# Side-chain swaps in a minibinder for an Erysipelotrichaceae purine-nucleoside phosphorylase

The target was a protein annotated as a purine-nucleoside phosphorylase from Erysipelotrichaceae, possibly a single domain of it. The binding site combined a loop carrying target G11, V12, D13 and C14, a strand carrying P37 and V38, and a helix running through E24, I27, A28, G30 and N31. Target R22 lay in a loop just before that helix. All structures described here were computed models of target and binder, and every outcome was a prediction drawn from them rather than a measurement.

Target sequence: MKIIVSACLLGVDCKYNGSNNRDERVIALGNDHELIPVCPEMEGGLPCPRIPCEICRGKILSKDGKDFTREYEMGAKLCLKKALDEKAELAILQPRSPSCGVDQIYDGTFSGQLIDGDGVFASMLKSHKIPVVKPNSISVVNDKILL

Starting binder sequence: QKSDDELLKEADKEIKKLVEKFSFSEKIMIEVIYNQIIYNLKKIKNSKAFRRLVKKLIKILKKFRKGKKPSYDEVMKEMKKLLKEVKKEVKQ

Modelled complex:
């Protein structure tokens, strides 16, 4: 199976704060599947570390109002192209991220409040009929994915 | 003699230095295969095979870190070969 994975879940130091979200269950999938790592924010030209952002009324803004929408959209488009070119069958994405958040994202007030919605990249994948899941939504038995 | 955890910390220190020599896209791929090797090595912790293979990993990482312009293709080739070797030991 060809699977798009948020690179931070695979232990890559690409989070906004320079750390990762290493997930041993997701890493283990690489034993039996082809994992295609992506980081839309860095592929869109954002540095690591970088200013944290939330989606605010269709734009992606920092707390002080600086607009990074173009970088997030560019990165998402590049990662979507990779997913389509590789014929990815599934995406496992980092929750709550303005790029990768699935079903829930922060509400743009930088208060920790969540709303229903998808990050920019997750939304593009869904629009192209690629299934998108969070790490906690997968079941693994003997290194096999049970969706 | 270094403990298993000290050897894992040494490997982590070496990979962090090595990947700074590569483009971001190359760094991602190198770190992904490194983390797959570490995942499988941890399954055989407290064994002679673990100690032999983690030392081999450290030697590979130091070899390429000390090189002036390490080749991405050569790094990936050596890391993939080691991953196969570690996986073989896990199955035993």
């Amino acid at each position: 199976m060809k699977i798009i994975v948020s690179a931070c879940l695979l232990g890559v130091d690409c989070k906004y704060n320079g750390s990762n979200n290493r997930d041993e269950r997701v890493i283990a999938l690489g034993n039996d599947h082809e994992l295609i790592p992506v980081c839309p924010e860095m592929e869109g030209g954002l540095p690591c570390p970088r200013i944290p952002c939330e989606i605010c009324r269709g734009k992606i803004l920092s707390k002080d109002g600086k607009d990074f929408t173009r970088e997030y959209e560019m990165g998402a488009k590049l990662c979507l192209k990779k997913a389509l070119d590789e014929k990815a069958e599934l995406a496992i994405l980092q929750p709550r991220s303005p790029s990768c958040g699935v079903d829930q994202i922060y509400d743009g007030t930088f208060s920790g409040q969540l709303i229903d919605g998808d990050g920019v990249f997750a939304s593009m994948l869904k629009s192209h009929k690629i299934p998108v899941v969070k790490p906690n939504s997968i079941s693994v038995v003997n290194d096999k994915i049970l969706l | 003699q270094k403990s298993d955890d000290e050897l894992l910390k040494e490997a982590d220190k070496e990979i962090k230095k090595l990947v700074e020599k590569f483009s971001f896209s190359e760094k991602i791929m190198i770190e992904v295969i490194y983390n797959q090797i570490i995942y499988n090595l941890k399954k055989i912790k407290n064994s002679k095979a673990f100690r032999r293979l983690v030392k081999k990993l450290i030697k590979i990482l130091k070899k390429f870190r000390k090189g002036k312009k390490p080749s991405y293709d050569e790094v990936m080739k050596e890391m993939k070969k080691l991953l196969k070797e570690v996986k073989k030991e896990v199955k035993q």

The 92-residue binder met the site mainly through its second helix, where all swaps lay unless otherwise noted. Each variant was built from and compared with the template, the best design up to that point.

## 1. E31→D

The binder swap E31→D ranked about the same as the starting design, which remained the template. Glutamate had rested against target V12, with its negative charge close to target D13. The shorter aspartate kept the V12 contact and avoided that close approach, but binder I28 lost touch with V12. Any electrostatic relief was apparently small or offset by the lost packing.

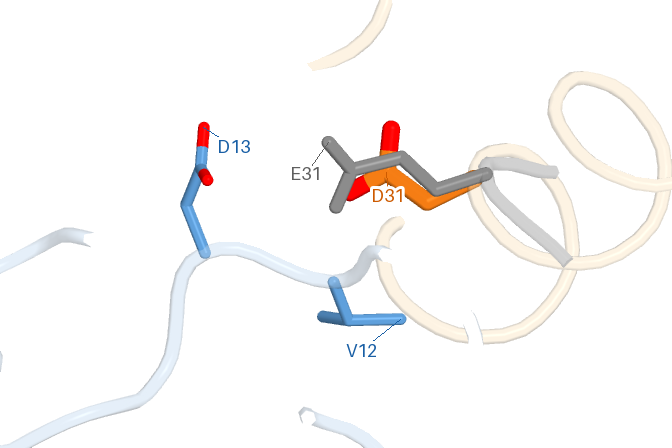
Binder E31→D beside target V12 and D13, with the old side chain in gray, the new one in orange and target residues in blue. The close-ups each come from a single predicted structure, whose polar contacts are dashed; some don't hold up in repeat predictions, and the text doesn't count them.

## 2. Q36→G

With Q36→G, the ranking was essentially unchanged, and the template was kept. Binder Q36 had lain against target I27 and G30, whereas glycine only grazed I27. Since the whole side chain could go without evident cost, glutamine probably contributed little here.

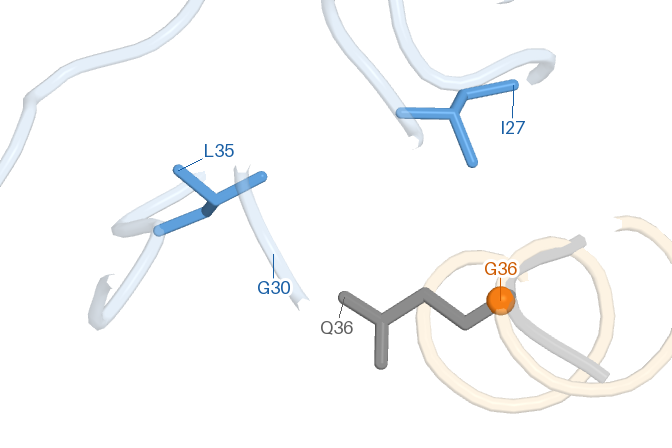
Binder Q36→G near target I27, G30 and L35.

## 3. E31→Y

E31→Y ranked better and became the template. Tyrosine removed the negative charge near target D13 and covered both G11 and V12. A glycine leaves its backbone exposed, which can offer a good resting surface for a flat ring. Because aspartate had eased the charge clash without benefit, this broader, uncharged contact was a plausible source of the gain.

Neighbouring contacts also shifted. Binder F24 reached target E43, binder I28 reached target A7, and binder N35 moved its packing from target R22 to I27. Binder V32 and Y39 lost contact with target L10 and I27, respectively.

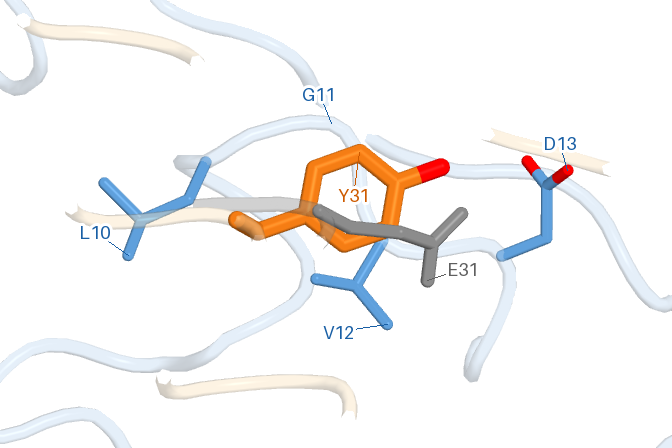
Binder E31→Y alongside target L10, G11, V12 and D13.

## 4. Q36→F

Introducing Q36→F gave a variant that ranked worse, and it was dropped. In the template, binder Q36 lay against target G30 and hydrogen-bonded to its backbone. Phenylalanine touched target G30 and N31 but could not make that bond.

Elsewhere, binder Y31 gained packing and a hydrogen bond with target D13, and binder V32 regained target L10. However, binder F24 left target C14 and C39, and binder N35 left target I27. These distant changes suggested that the bulky ring had shifted the helix across the site.

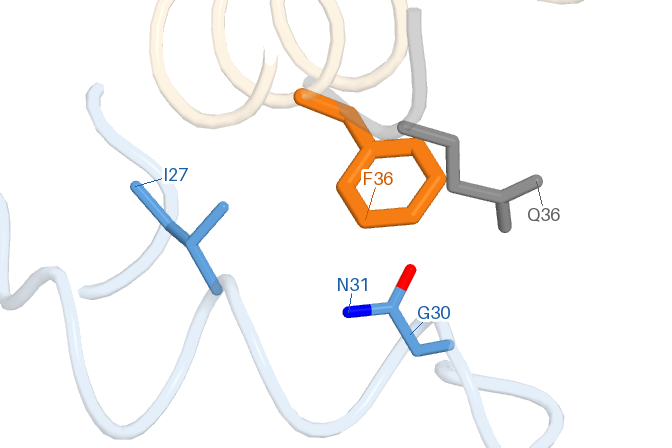
Binder Q36→F facing target I27, G30 and N31.

## 5. Y39→M

The Y39→M variant ranked far worse and was discarded. Binder Y39 had rested against A28 and N31 of the target helix. With methionine, no reliable binding arrangement emerged, so its contacts could not be assessed. A flexible hydrophobic chain seemed a poor substitute for the broad, rigid ring.

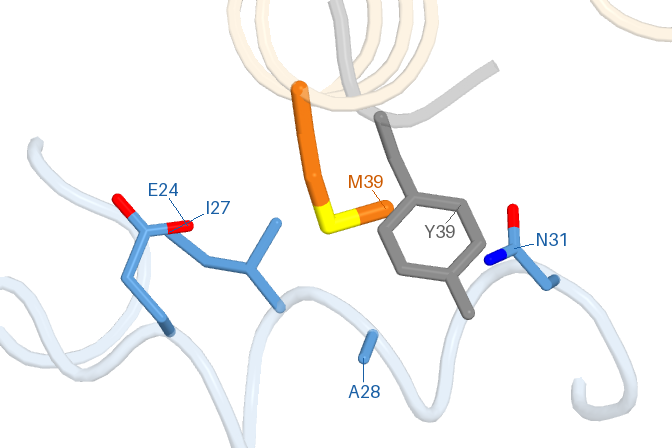
Binder Y39→M with target E24, I27, A28 and N31.

## 6. N35→S

Shortening binder N35 to serine (N35→S) ranked better, and the swap was carried forward. Asparagine had hydrogen-bonded to target R22 and the backbone of L10 while touching I27. Serine kept only the I27 contact, so its own interactions did not explain the gain.

Binder Y39, however, exchanged target N31 for I27. Binder K42 formed a salt bridge with target E24, though it also approached the positively charged target R22. The smaller side chain may have let this end of the helix settle more comfortably.

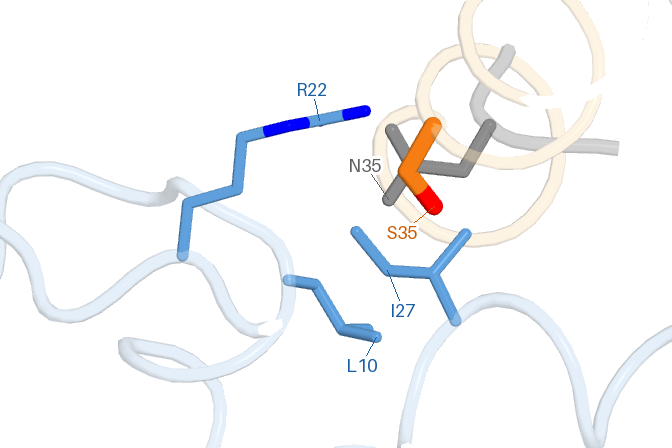
Binder N35→S among target L10, R22 and I27.

## 7. Y39→D

Y39→D ranked far worse, leaving the template as it was. Binder Y39 had covered target I27 and A28, and the aspartate variant could not be placed on the target with confidence. A short, charged side chain would cover little of that nonpolar surface and might be repelled by target E24. Since uncharged methionine had also fared badly, loss of the ring was the likelier shared cause.

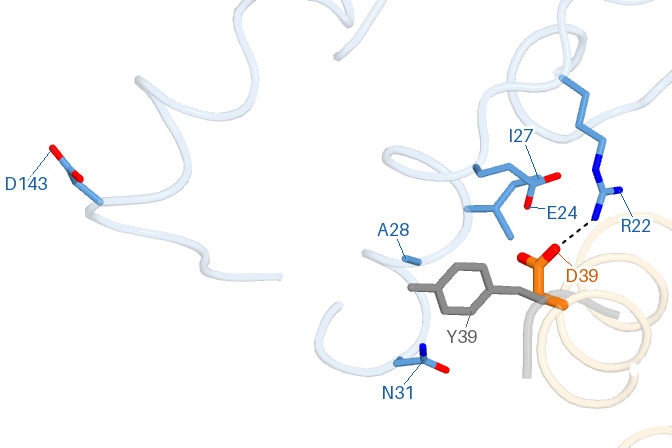
Binder Y39→D with surrounding target residues, including E24, I27 and A28.

## 8. V32→I

The variant carrying V32→I ranked far worse and was not retained. Binder V32 had sat against target P37, but with isoleucine the complex had no dependable modelled arrangement. Isoleucine is only one methylene group larger, so the result suggested a tight fit against the target strand, although no clash was directly established.

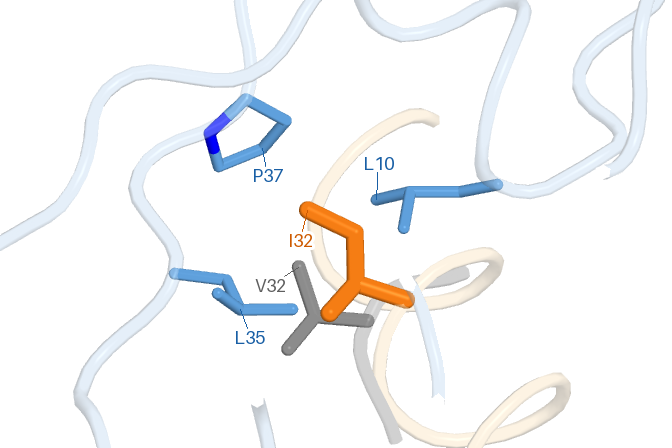
Binder V32→I near target L10, L35 and P37, with the variant laid onto the earlier design's pose.

## 9. I28→M and Q36→L

Together, I28→M and Q36→L ranked better, and both entered the template. Binder I28 had contacted target A7, V12 and P37. The longer, unbranched methionine kept A7 and P37, gave up V12 and extended to V38 and E43. Binder L36 kept the contact that glutamine had made with target G30 and added N31, without the bulk of an aromatic ring.

In addition, binder F24 picked up target V12, and binder S35 formed hydrogen bonds to target R22 and the L10 backbone. Serine now made the bonds that asparagine once had. Neither swap was tested alone, so the gain could be credited only to the pair.

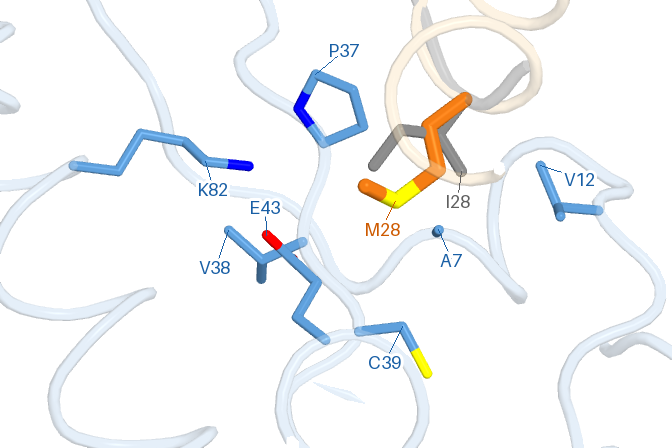
Binder I28→M with nearby target residues, including A7, V12, P37, V38 and E43.

## 10. K16→H and Y39→G

Combining K16→H, in the binder's first helix, with Y39→G ranked far worse, and neither swap was kept. The salt bridge from binder K16 to target D13 gave way to a hydrogen bond from histidine. Binder Y39 had spanned target E24, I27 and A28, where glycine made no persistent contact. Earlier swaps at position 39 made the missing ring the stronger suspect, but the lost salt bridge may have contributed.

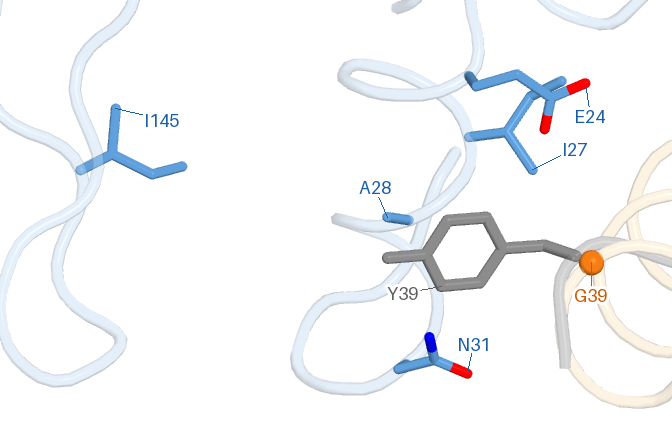
Binder Y39→G opposite target E24, I27, A28 and N31.

## 11. F24→Y

F24→Y ranked far worse, and phenylalanine stayed in the template. Binder F24 had nestled among target V12, C14, C39, M42 and E43, while tyrosine retained only C39 and M42. The added hydroxyl needs both room and a hydrogen-bonding partner. This largely nonpolar pocket may have offered neither, displacing the ring.

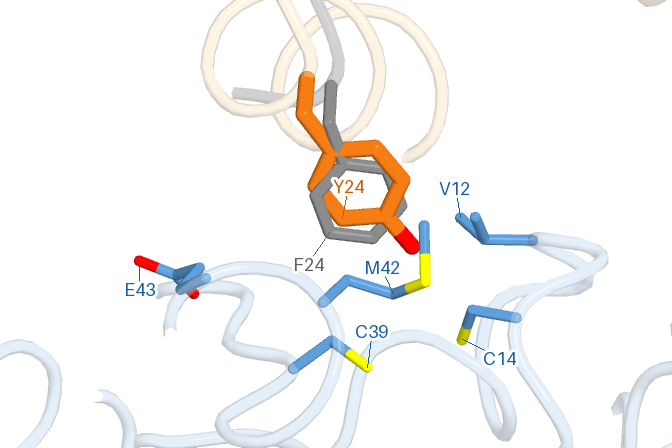
Binder F24→Y among target V12, C14, C39, M42 and E43.

## 12. M28→V and Y39→H

The pairing of M28→V with Y39→H ranked worse and was set aside. Valine touched target V12 and P37 but lost methionine's reach to A7, V38 and E43. Binder F24 also lost target V12. Histidine preserved tyrosine's contacts with target I27 and A28, and hydrogen-bonded to E24.

The decline was milder than with the non-aromatic swaps at position 39, consistent with a smaller ring partly filling the role. The cost could not be divided between the two swaps.

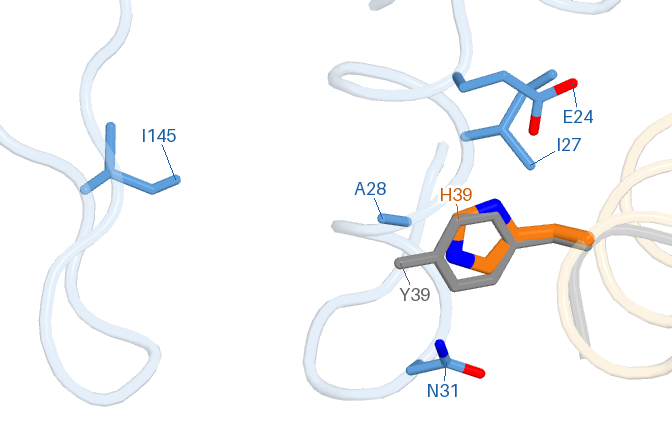
Binder Y39→H near target E24, I27, A28 and N31.

## 13. V19→S and S35→N

A variant with V19→S, in the binder's first helix, and S35→N ranked worse, so the template stood. Neither valine nor serine at position 19 made lasting contact with the target. Asparagine reproduced serine's hydrogen bonds to target L10 and R22 and its contact with I27.

Binder M28 gained target V12, but binder Y39 lost target I27, a contact it had acquired when serine was introduced. This pointed to position 35, although an effect of S19 on the binder's own fold could not be excluded.

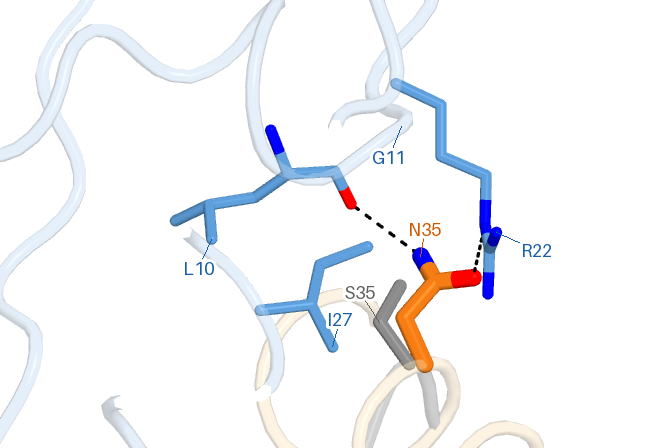
Binder S35→N beside target L10, G11, R22 and I27.

## 14. K16→R and S35→N

K16→R with S35→N also ranked worse and was not adopted. Binder R16 maintained lysine's salt bridge to target D13, and asparagine again matched serine's contacts. Once more, binder Y39 lost target I27. Arginine's effect was not isolated, but this pattern, together with variant 6, suggested that the larger residue at position 35 hindered the tyrosine one helical turn away.

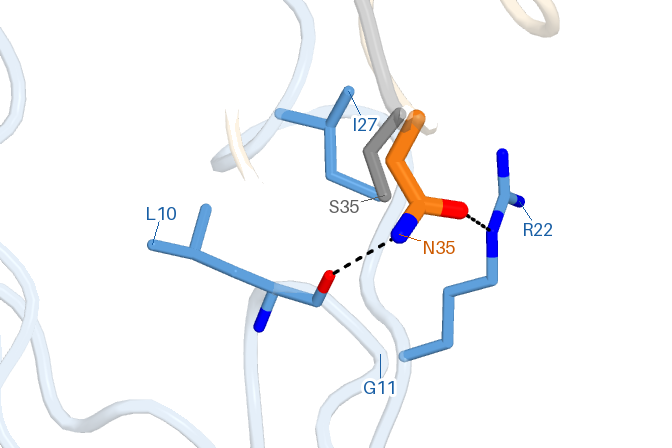
Binder S35→N with target L10, G11, R22 and I27.

## 15. I38→D and N40→S

The ranking was about level after I38→D and N40→S, and the template was unchanged. Binder I38 had only brushed target R22, whereas aspartate formed a salt bridge with it. Serine lost the hydrogen bond from binder N40 to target N31.

Binder S35 also lost its bonds to target L10 and R22, and binder K87, in the fourth helix, lost its bond to the target N31 backbone. The new charge pair may have balanced these losses, or these polar contacts may all have mattered little.

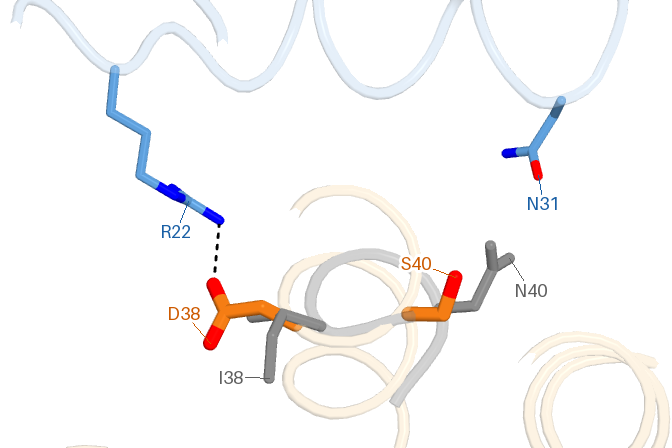
Binder I38→D and N40→S with target R22 and N31.

## 16. L36→F

Swapping L36→F ranked far worse, and leucine was retained. Binder L36 had contacted target G30 and N31, but phenylalanine touched only G30. Binder K87 also lost its hydrogen bond to the target N31 backbone, though variant 15 had lost that bond without an overall penalty. Phenylalanine had now done poorly here in two backgrounds, suggesting that its ring was too bulky to sit against the target helix.

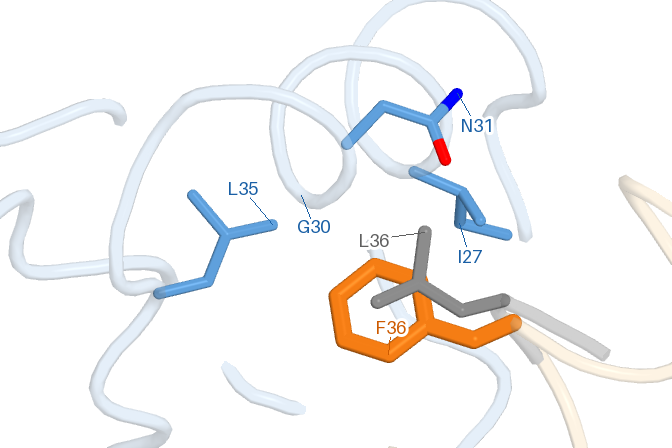
Binder L36→F next to target I27, G30, N31 and L35.

## 17. K27→R

K27→R left the ranking about where it was and was not carried forward. Binder K27 had leaned against target V12, which arginine only skimmed. The positive charge was conserved, and the reduced contact appeared to matter little.

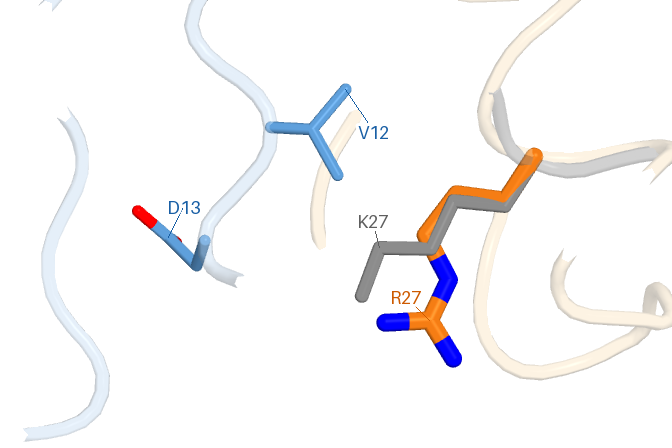
Binder K27→R near target V12 and D13.

## The best design and what the target favored

The best design was variant 9, which carried I28→M, E31→Y, N35→S and Q36→L. It ranked far better than the starting design, and its interface was predicted with confidence.

Final binder sequence: QKSDDELLKEADKEIKKLVEKFSFSEKMMIYVIYSLIIYNLKKIKNSKAFRRLVKKLIKILKKFRKGKKPSYDEVMKEMKKLLKEVKKEVKQ

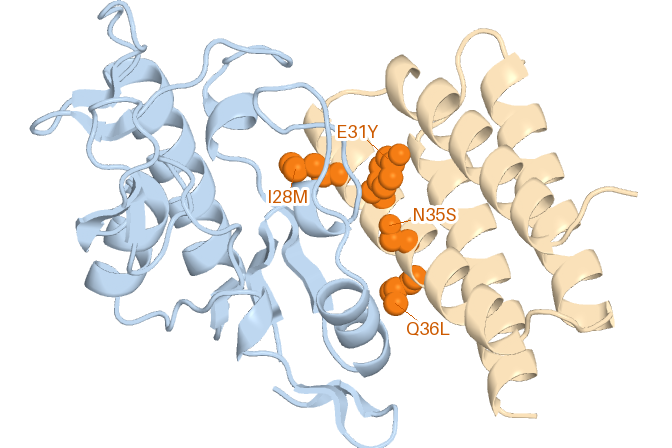
The whole final complex, with the target in pale blue, the binder in pale orange and the side chains that differ from the start as orange spheres.

The predictions favored a helix anchored by aromatic residues at both ends of its binding face. Binder position 24 suited phenylalanine, in the pocket lined by target C14, C39 and M42, and position 39 suited tyrosine, across target E24, I27 and A28. Between them, binder position 31 favored tyrosine over an acidic residue against target G11 and V12.

The middle of the face appeared sensitive to size. The models favored valine at binder position 32, against target P37, and serine at position 35, beside target L10, R22 and I27. Methionine at binder position 28 and leucine at position 36 were supported as a pair. Binder K16, N40, K42 and K87 supplied polar contacts whose individual value was not established.

The swaps to avoid, according to the predictions, were a hydroxyl on binder F24, a larger residue at 32 or 35, phenylalanine at 36, and any loss of the ring at 39. Close shape matching along the helix seemed to matter more than additional hydrogen bonds or salt bridges.